User: One tryptophan stands out on the target, the only one in its chain, on a helix crowded with lysines and arginines. The target is a Holliday junction resolvase from Paenibacillaceae, and the binder is a nanobody. What are the two starting sequences?

Reply: Both are below, numbered sequentially along each chain. Structures and outcomes alike are computed here; no binding has been measured.

Target: MQKLNIVGIPPTLNEVKRMHYMIQAKEKKRWEQLVRIEVKVQKLQPIDKPVIVTYRFHFKDERRRDPDGYAYSAKAIQDGLVKSGILSDDSFRYVKELRIAEGERRKVAGITIEMEEVA
Starting binder: QVQLVESGGGSVQPGGSLRLSCVVSGYTFTASYIGWFRQVPGKGLEWVSGIIDFTGATYYADSVKGRFTISQDNAKNTVYLQMNSLKPEDTAMYYCAALMVPDDSDDILEYWGKGTQVTVSS

Predicted structure:
């Protein structure tokens, strides 16, 4: 099982809807490029087998948060993983399950991406 | 054209402190990683610390954790390495380097500074 650790959380859909359209495109590109750098820095290797992918969100506080609201945030990271070649594809043939999970409270918010090969 | 210029090196006694600076110019990419590396003559290059400019995420080699702190000042396009509790084994030429992803490419580009000498001796 490989893990990627990201500092910060990509915007939710509601946050993106409040952005000017030029800012939306720039944010999407920044997160994609960040993932490309992080996979190199953290020495991730391509996975050529079907996977279960868990996006584990680590928040700074205990405010109420709905898991489905963070699917858009997770997709920004997943698009970067596909473009970087870590995930070959994001269809059901390859990503058998996609999980949104709550992690630990942290001083700095972030996401742990857990990618488990299916035997 | 991306250029990296290190400064802040010098001589210091064991237990002392130095602050290295890496000024980045010509920066046109949307995300980058800036790292510090060091080299003792006759030995390989050793990674020391790094920072992602976009998120502020920081990374440290085990040999420097708790003693070195990497930080950035985006208003000055500068990355700092605060080096405390310096030891003779920290003596090396220190280089900053950048990894950048162009907007229109899958390649990761590397840029290097010319280095700044740090000497820790009695």
């Amino acid at each position: 099982m490989q893990k990627l650790n990201i500092v910060g959380i990509p915007p939710t859909l509601n946050e993106v809807k409040r952005m000017h359209y030029m800012i939306q495109a720039k944010e999407k590109k920044r997160w994609e490029q960040l993932v490309r750098i992080e996979v190199k820095v953290q020495k991730l290797q391509p996975i050529d087998k079907p996977v279960i992918v868990t996006y584990r969100f680590h928040f700074k506080d205990e405010r109420r948060r709905d898991p489905d609201g963070y699917a858009y945030s997770a997709k920004a990271i997943q698009d970067g993983l596909v473009k970087s070649g870590i995930l070959s594809d994001d269809s059901f043939r390859y990503v058998k399950e996609l999980r949104i999970a709550e992690g630990e409270r942290r001083k700095v918010a972030g996401i742990t991406i857990e990618m488990e090969e299916v035997a | 054209q991306v250029q990296l210029v290190e400064s802040g090196g010098g001589s210091v006694q064991p237990g002392g402190s130095l602050r290295l600076s890496c000024v980045v110019s010509g920066y046109t990419f949307t995300a980058s990683y800036i790292g510090w590396f060091r080299q003792v003559p006759g030995k390989g290059l050793e990674w020391v610390s790094g920072i992602i400019d976009f998120t502020g995420a920081t990374y440290y080699a085990d040999s420097v954790k708790g003693r070195f702190t990497i930080s950035q000042d985006n208003a000055k396009n500068t990355v700092y390495l605060q080096m405390n509790s310096l030891k003779p084994e920290d003596t090396a030429m220190y280089y900053c380097a950048a990894l950048m992803v162009p907007d229109d490419s899958d390649d990761i580009l590397e840029y290097w500074g010319k280095g700044t000498q740090v000497t820790v001796s009695s």

The tryptophan is the target's Trp31. The binder's Phe54 and Thr55, in CDR2, lie against it and the target's Leu34. CDR1 meets the target's Arg30 and Gln33, while CDR3 reaches Lys29, Arg36, Ile37 and Lys40. The target's Glu38 and Val41 face binder residues Ile52, Tyr59 and Tyr33.

User: I need a binder at least as good as the running best, which for now is the starting design. Does the I52K/T55F/D106Q/I108W variant clear that bar?

Reply: No, it is predicted to fall short, so the start stays the running best. Ile52 rests against the target's Glu38, Thr55 against Val7, Trp31 and Leu34, and Ile108 against Lys40, while Asp106 forms a salt bridge with Arg36. The variant's own placement is too uncertain to read new contacts. D106Q removes the negative charge facing Arg36, which may contribute, but the four mutations can't be separated.

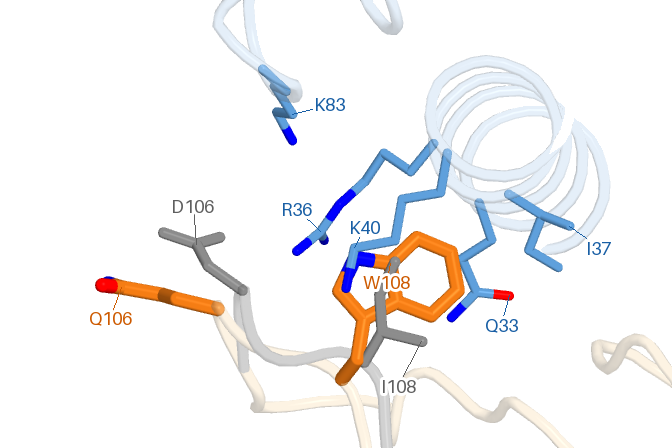
I108W and D106Q near the target's Arg36 and Lys40, with old side chains in gray, new ones in orange and target residues in blue. In every panel, a dashed line is a polar contact in that particular model; some don't hold up in repeat predictions, and the text doesn't count them.

User: Were the binder to carry Y33M/I52R/F54W/T55M, how would it fare against the target relative to the running best?

Reply: Likely worse, so nothing is carried forward. Tyr33 sits on the target's Val41 and Ile52 on Glu38; Phe54 covers Arg30, Trp31 and Leu34, with Thr55 beside it touching Val7 as well. The model gives no dependable arrangement for the replacements. Perhaps a long, charged arginine suits position 52 less than a compact nonpolar side chain, even with Glu38 nearby. No single mutation can be blamed.

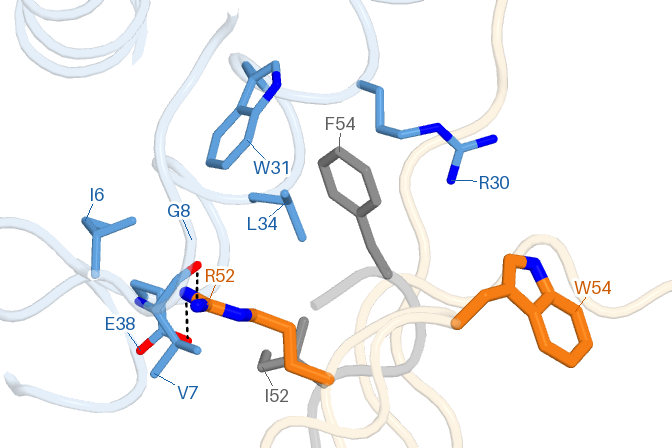
I52R and F54W beside the target's Arg30, Trp31, Leu34 and Glu38.

User: Is binding to the target diminished in the Y33E/Y59D/L99F/D103F variant?

Reply: Yes, it is predicted to be diminished, and the start remains the running best. Tyr59 hydrogen-bonds to the target's Glu38 and lies on Val41, which Tyr33 also covers. Leu99 rests on Lys40, and Asp103 bonds to Gln33 and, through its backbone, to Lys29. The variant's contacts can't be trusted. One plausible cost is Y59D, which brings a negative charge towards Glu38, itself negative.

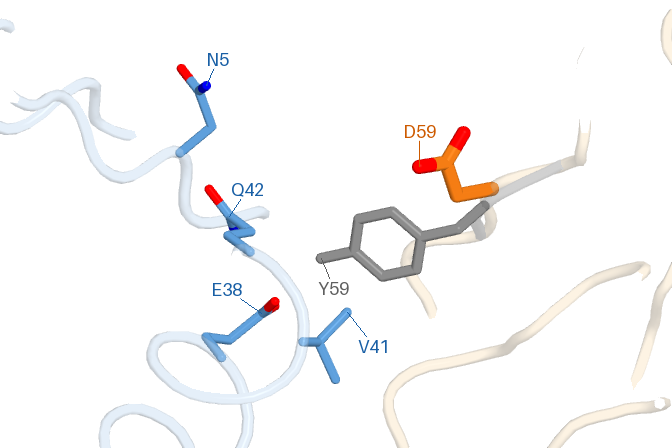
Y59D laid onto the earlier design's pose, near the target's Glu38, Val41 and Gln42.

User: Is binding to the target worse or better with F29S/T30S/A31P/A57R?

Reply: Better, and by a large predicted margin; all four mutations carry forward. Residue 29 goes from no steady contact to two hydrogen bonds with the target's Arg30, one from its backbone. Residue 30 loses its bonds to Arg30 and Gln33, keeping only slight contact. Residue 31, which met Gln33 alone, now also covers Arg30 and Leu34. Residue 57 adds Asn5 to its contact with Val7, and Tyr59 gains a hydrogen bond to Gln42. Proline's larger nonpolar surface may help at 31, though the gain belongs to the set.

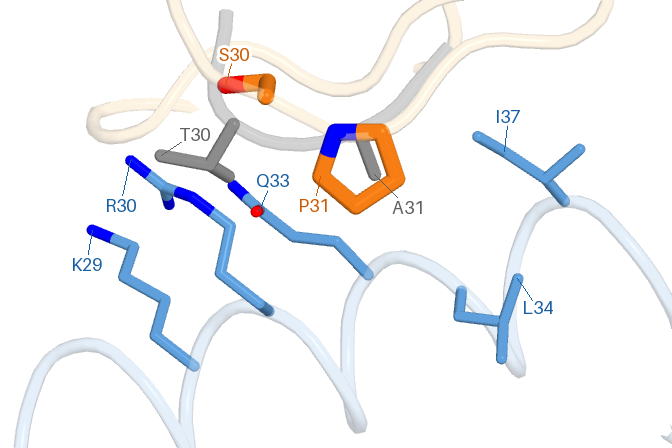
A31P and T30S near the target's Arg30, Gln33 and Leu34.

User: How does P31E/F54D/V101L alter the way the binder recognises the target?

Reply: Recognition worsens greatly, according to the predictions, and the running best stands. Pro31 covers the target's Arg30, Gln33 and Leu34, and Phe54 covers Arg30, Trp31 and Leu34. Val101 touches Gln33, Arg36 and Ile37, with a backbone hydrogen bond to Gln33. No trustworthy pose shows what replaces these contacts. F54D probably hurts by trading an aromatic ring for a small charged group beside Trp31 and Leu34, but its share is unknown.

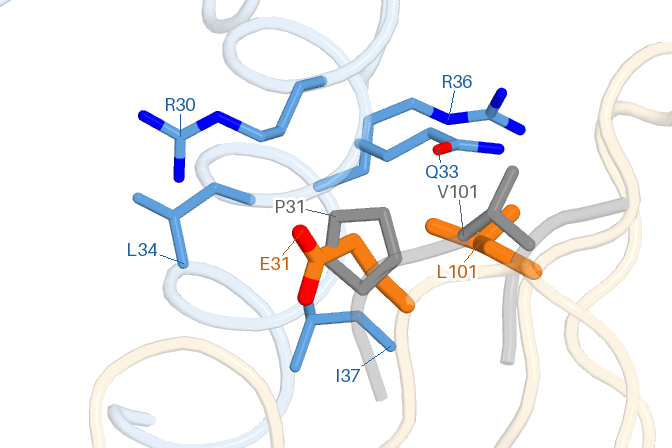
P31E and V101L near the target's Arg30, Gln33, Arg36 and Ile37.

User: The next design has S32Q/Y59W/I108L. Does it clear the bar of matching the running best?

Reply: Yes, and it is predicted to surpass it, so all three mutations carry forward. Trp59 keeps the target's Val41 but gives up hydrogen bonds to Glu38 and Gln42. Residue 32 still only grazes Ile37, and residue 108 still rests on Lys40. Elsewhere, Arg57 gains a salt bridge with Glu38 and a hydrogen bond to Asn5's backbone, and Ile52 reaches Ile37. Val101 loses its backbone bond to Gln33 and its contacts with Arg36 and Ile37. Arg57's new charge pairing may outweigh those losses.

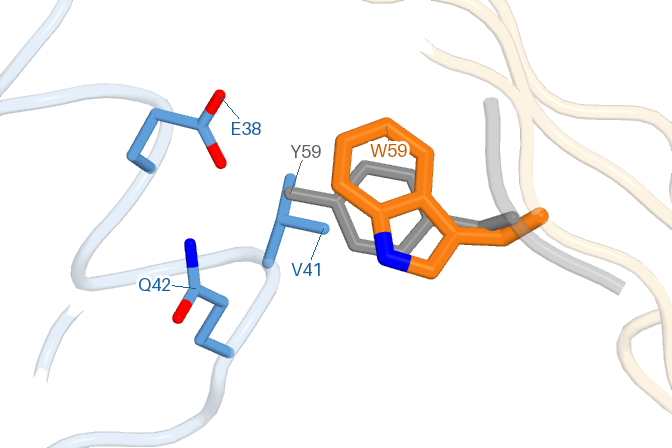
Y59W near the target's Glu38, Val41 and Gln42.

User: Were the binder to carry Y33R/F54R/L108G, how would it fare relative to the running best?

Reply: Likely far worse, so none of these is kept. Tyr33 lies on the target's Val41, Phe54 on Arg30, Trp31 and Leu34, and Leu108 on Lys40. Where the new residues settle is unclear. F54R sets a positive charge near Arg30, which is also positive, so repulsion may play a part. The other two mutations could matter just as much.

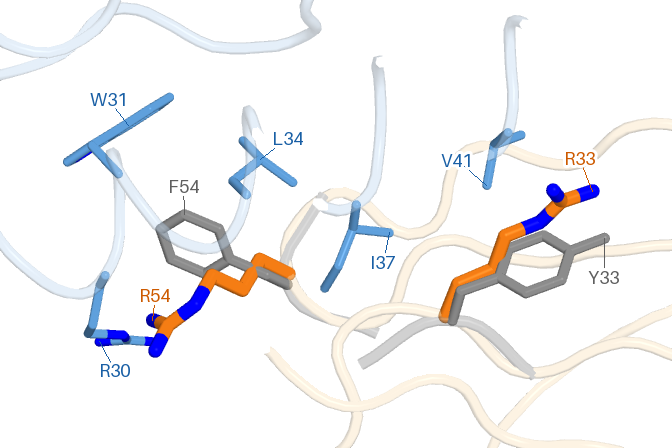
Y33R and F54R laid onto the earlier design's pose, near the target's Arg30, Trp31, Leu34 and Val41.

User: Is binding diminished in the F54D/V101L/D103Q variant?

Reply: Yes, strongly diminished by prediction, and the running best is unchanged. Phe54 again has the most to lose, with its contacts on the target's Arg30, Trp31 and Leu34. Val101 now touches only Gln33, and Asp103 has no steady partner. The variant's interface is unresolved. Losing the aromatic ring at 54 is a reasonable suspect, but F54D and V101L have appeared together both times, so neither is isolated.

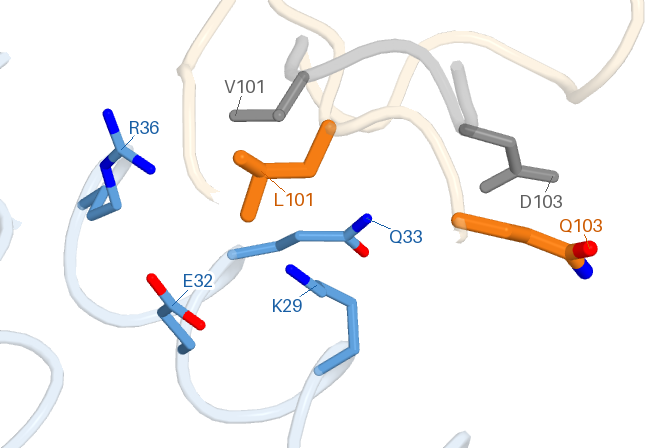
V101L and D103Q near the target's Lys29, Gln33 and Arg36.

User: Is binding worse or better with V101I/D106L/D107P?

Reply: Worse, and by a wide predicted margin; the running best holds. Asp106 makes a salt bridge with the target's Lys83 and a backbone hydrogen bond to Arg36. Val101 touches Gln33, and Asp107 only skims Arg36. The new contacts can't be read with confidence. Leucine has no charge with which to replace the salt bridge, a likely cost, although V101I and D107P may add to it.

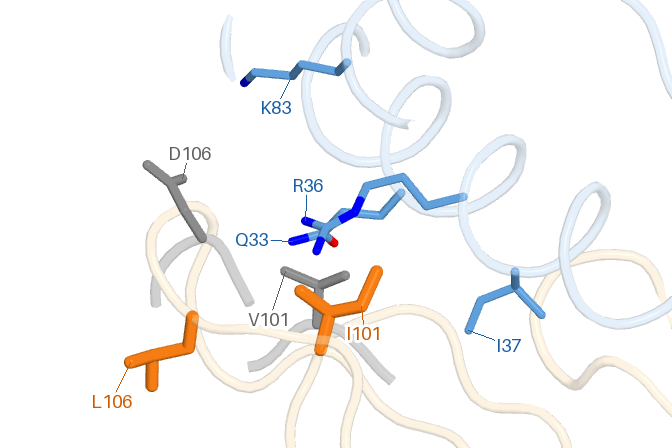
V101I and D106L near the target's Gln33, Arg36 and Lys83.

User: How does S30G/P31A/R57A alter recognition of the target?

Reply: Recognition is predicted to worsen, and the mutations are dropped. This time the new contacts are readable. Ala31 gains a backbone hydrogen bond to the target's Gln33 and still meets Gln33 and Leu34, but loses Arg30 and Ile37. Ala57 keeps Val7 and loses both the salt bridge with Glu38 and the bond to Asn5's backbone. Gly30 has the same faint contacts as Ser30. Trp59 also leaves Val41, while Leu108 gains Ile37. The lost charge at 57 may matter most, but that is an inference.

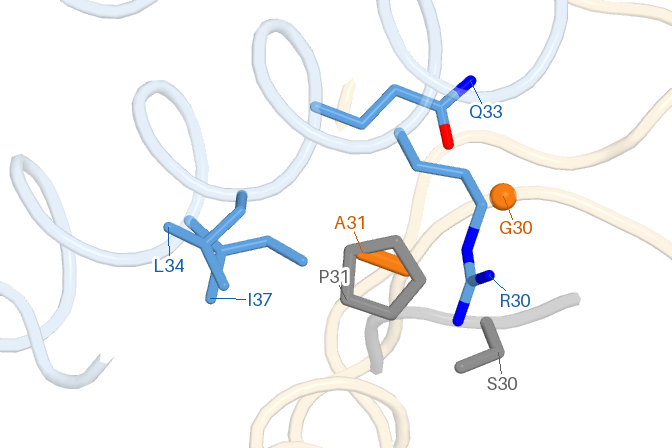
P31A and S30G near the target's Arg30, Gln33, Leu34 and Ile37.

User: Does the Y33E/D106L/D107S variant clear the bar set by the running best?

Reply: No, it is predicted to fall far short. Tyr33 lies on the target's Val41, Asp106 pairs with Lys83 and bonds to Arg36 through its backbone, and Asp107 has slight contact with Arg36. The model can't place the variant securely. As before, D106L gives up a charge that Lys83 can pair with, while Y33E puts a charge where an aromatic ring met a nonpolar valine. Either could contribute.

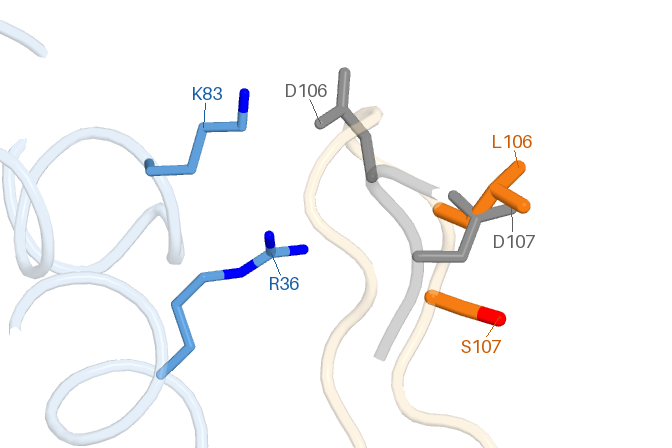
D106L and D107S laid onto the earlier design's pose, near the target's Arg36 and Lys83.

User: Were the binder to carry F54L/T55I/R57N/L108R, how would it fare?

Reply: Likely far worse than the running best, which stays in place. Phe54 covers the target's Arg30, Trp31 and Leu34, and Thr55 touches Val7 and Leu34. Arg57 meets Val7, pairs with Glu38 and bonds to Asn5's backbone, and Leu108 rests on Lys40. What the replacements do instead is undetermined. L108R may bring unfavourable repulsion, since arginine and Lys40 are both positive, but four changes at once leave the cause open.

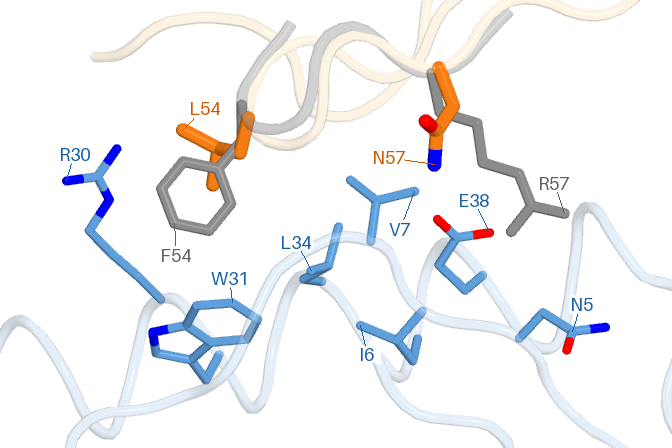
R57N and F54L laid onto the earlier design's pose, near the target's Asn5, Trp31, Leu34 and Glu38.

User: Is binding diminished in the S30G/F54W/D103I variant?

Reply: No, it is predicted to be undiminished, at about the same level. With no gain, the running best is kept and these mutations aren't carried forward. Trp54 holds on to the target's Arg30 but loses Trp31 and Leu34. Gly30 touches Arg30 and Gln33 as lightly as Ser30 did, and residue 103 has no steady contact either way. Asp106 gains a salt bridge with Lys29, which may offset the contacts lost at 54.

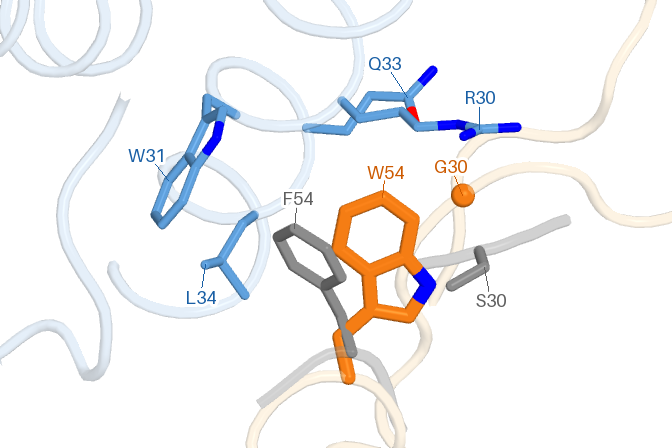
F54W and S30G near the target's Arg30, Trp31, Gln33 and Leu34.

User: Is binding worse or better with Y33M/F54N/D103A?

Reply: Much worse, by prediction, so the running best stays. Met33 still covers the target's Val41, but Asn54 keeps only a trace of contact with Arg30 and loses Trp31 and Leu34. Ala103 just reaches Lys29. Pro31 loses Arg30, Ile52 loses Leu34, and Arg57 loses its bond to Asn5's backbone. Trp47 gains Val41 and Asp106 pairs with Lys29, evidently without making up the difference. Asparagine, small and polar, is probably a poor stand-in for the ring at 54.

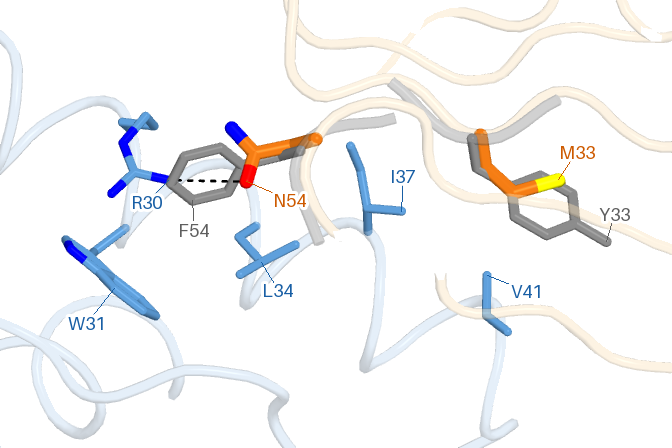
F54N and Y33M near the target's Arg30, Trp31, Leu34 and Val41.

User: How does S30N/W59Y/M100Q alter recognition?

Reply: Recognition is predicted to worsen, and Trp59 stays in the running best. Tyr59 recovers hydrogen bonds to the target's Glu38 and Gln42 and still covers Val41, so its own contacts don't explain the result. The losses lie elsewhere: Pro31 leaves Leu34, Ile52 leaves Ile37, and Arg57 drops its bond to Asn5's backbone. Asn30 has no steady contact, and residue 100 grazes Ile37 as before.

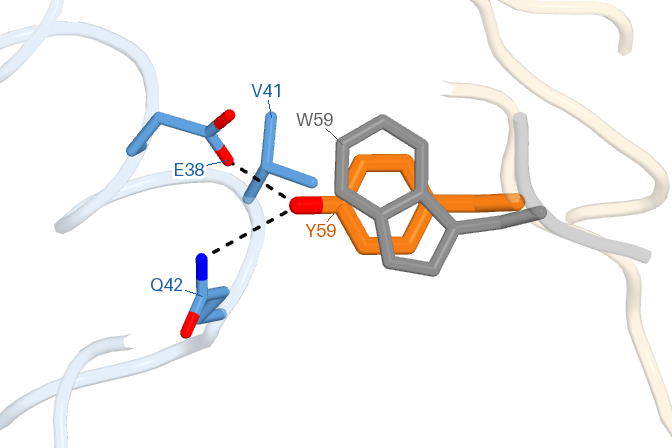
W59Y near the target's Glu38, Val41 and Gln42.

User: Does the L99Y/M100Q/L109Y variant clear the bar?

Reply: Yes, and it is predicted to surpass the running best, so all three mutations carry forward. Tyr99 keeps the target's Lys40 and adds Val41, plausibly because its side chain is larger. Gln100 loses a faint contact, and residue 109 has no steady one before or after. Val101 regains its backbone hydrogen bond to Gln33 and its contact with Arg36, and Asp103 bonds to Gln33. The three mutations share the credit.

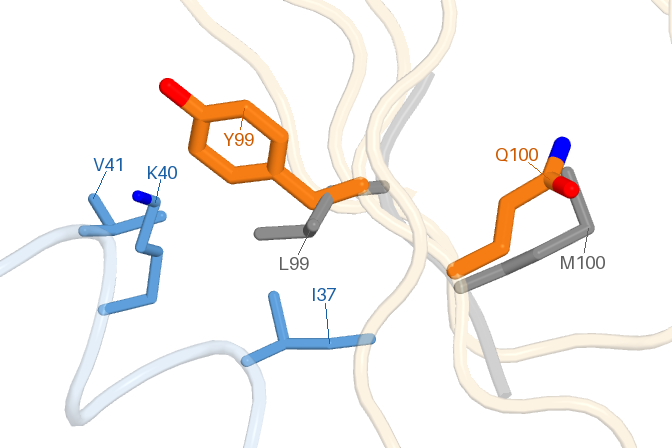
L99Y and M100Q near the target's Ile37, Lys40 and Val41.

User: Were the binder to carry P31D/R57A/D106S, how would it fare?

Reply: Likely far worse, leaving the running best as it is. Pro31 covers the target's Arg30, Gln33, Leu34 and Ile37. Arg57 pairs with Glu38, touches Val7 and bonds to Asn5's backbone, and Asp106 now pairs with Lys29. No reliable contacts emerge for the variant. R57A and D106S each remove a charged partner from a salt bridge, a probable cost, with P31D's share unknown.

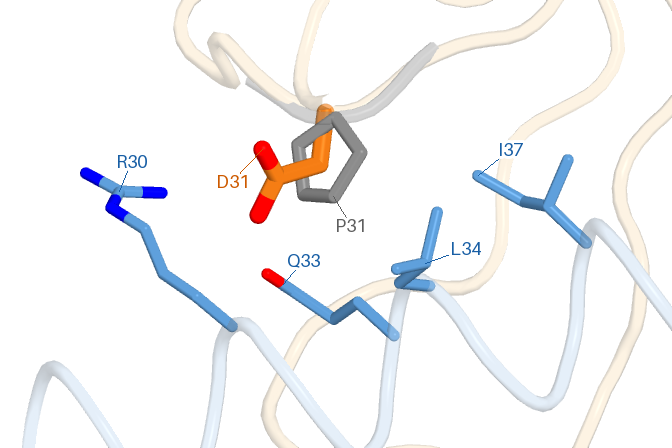
P31D laid onto the earlier design's pose, near the target's Arg30, Gln33, Leu34 and Ile37.

User: Is binding diminished in the Y33E/Y99W/D103S variant?

Reply: Yes, greatly diminished by prediction, and none of it is kept. Tyr33 and Tyr99 both lie on the target's Val41, Tyr99 also covers Lys40, and Asp103 hydrogen-bonds to Gln33. The variant's pose is too doubtful to compare. Y33E again puts a charge by nonpolar Val41, which may be harmful; Y99W can't be judged from this combination.

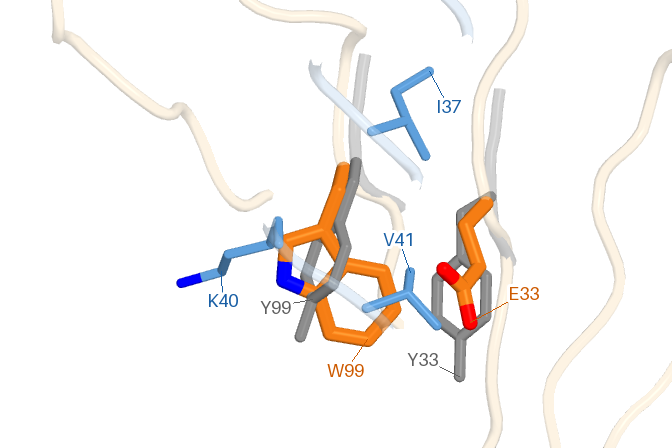
Y99W and Y33E laid onto the earlier design's pose, near the target's Ile37, Lys40 and Val41.

User: Which design finishes as the overall best?

Reply: The one with F29S/T30S/A31P/A57R, then S32Q/Y59W/I108L, then L99Y/M100Q/L109Y. It is predicted to bind far better than the start.

Final binder: QVQLVESGGGSVQPGGSLRLSCVVSGYTSSPQYIGWFRQVPGKGLEWVSGIIDFTGRTWYADSVKGRFTISQDNAKNTVYLQMNSLKPEDTAMYYCAAYQVPDDSDDLYEYWGKGTQVTVSS

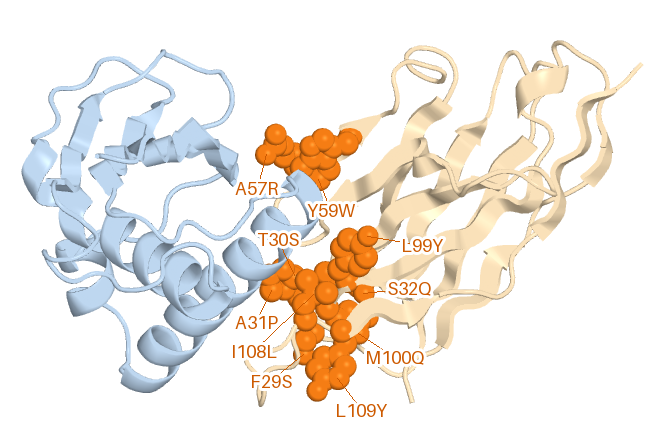
The whole final complex, with the target in pale blue, the binder in pale orange and the side chains that differ from the start as orange spheres.

User: So what does this target want from a binder?

Reply: The predictions favor an aromatic side chain at 54, over the target's Arg30, Trp31 and Leu34. Phenylalanine is retained and tryptophan holds level in one combination, while sets with Asp, Arg, Leu or Asn there fare far worse. Tyrosine is favored at 33, against Val41; sets with Met, Glu or Arg all lose ground. Tryptophan at 59 and tyrosine at 99 belong to improved sets, also beside Val41.

Position 31 favors proline over Ala, Glu or Asp. Position 57 favors arginine, which can pair with the target's Glu38, and position 106 favors aspartate, whose salt-bridge partner shifts among Arg36, Lys83 and Lys29. At 108, a mid-sized nonpolar residue such as leucine looks safer than Trp, Gly or Arg. Val101, Ile52 and Thr55 are best left alone, since no set that changes them improves. Asp103 is less clear, because isoleucine is tolerated in one set.

What to avoid, then, is charge at 33 or 54, acid at 31, and loss of charge at 57 or 106. Nearly every lesson rests on mutations made together, so each is a lead to test singly, not a settled rule.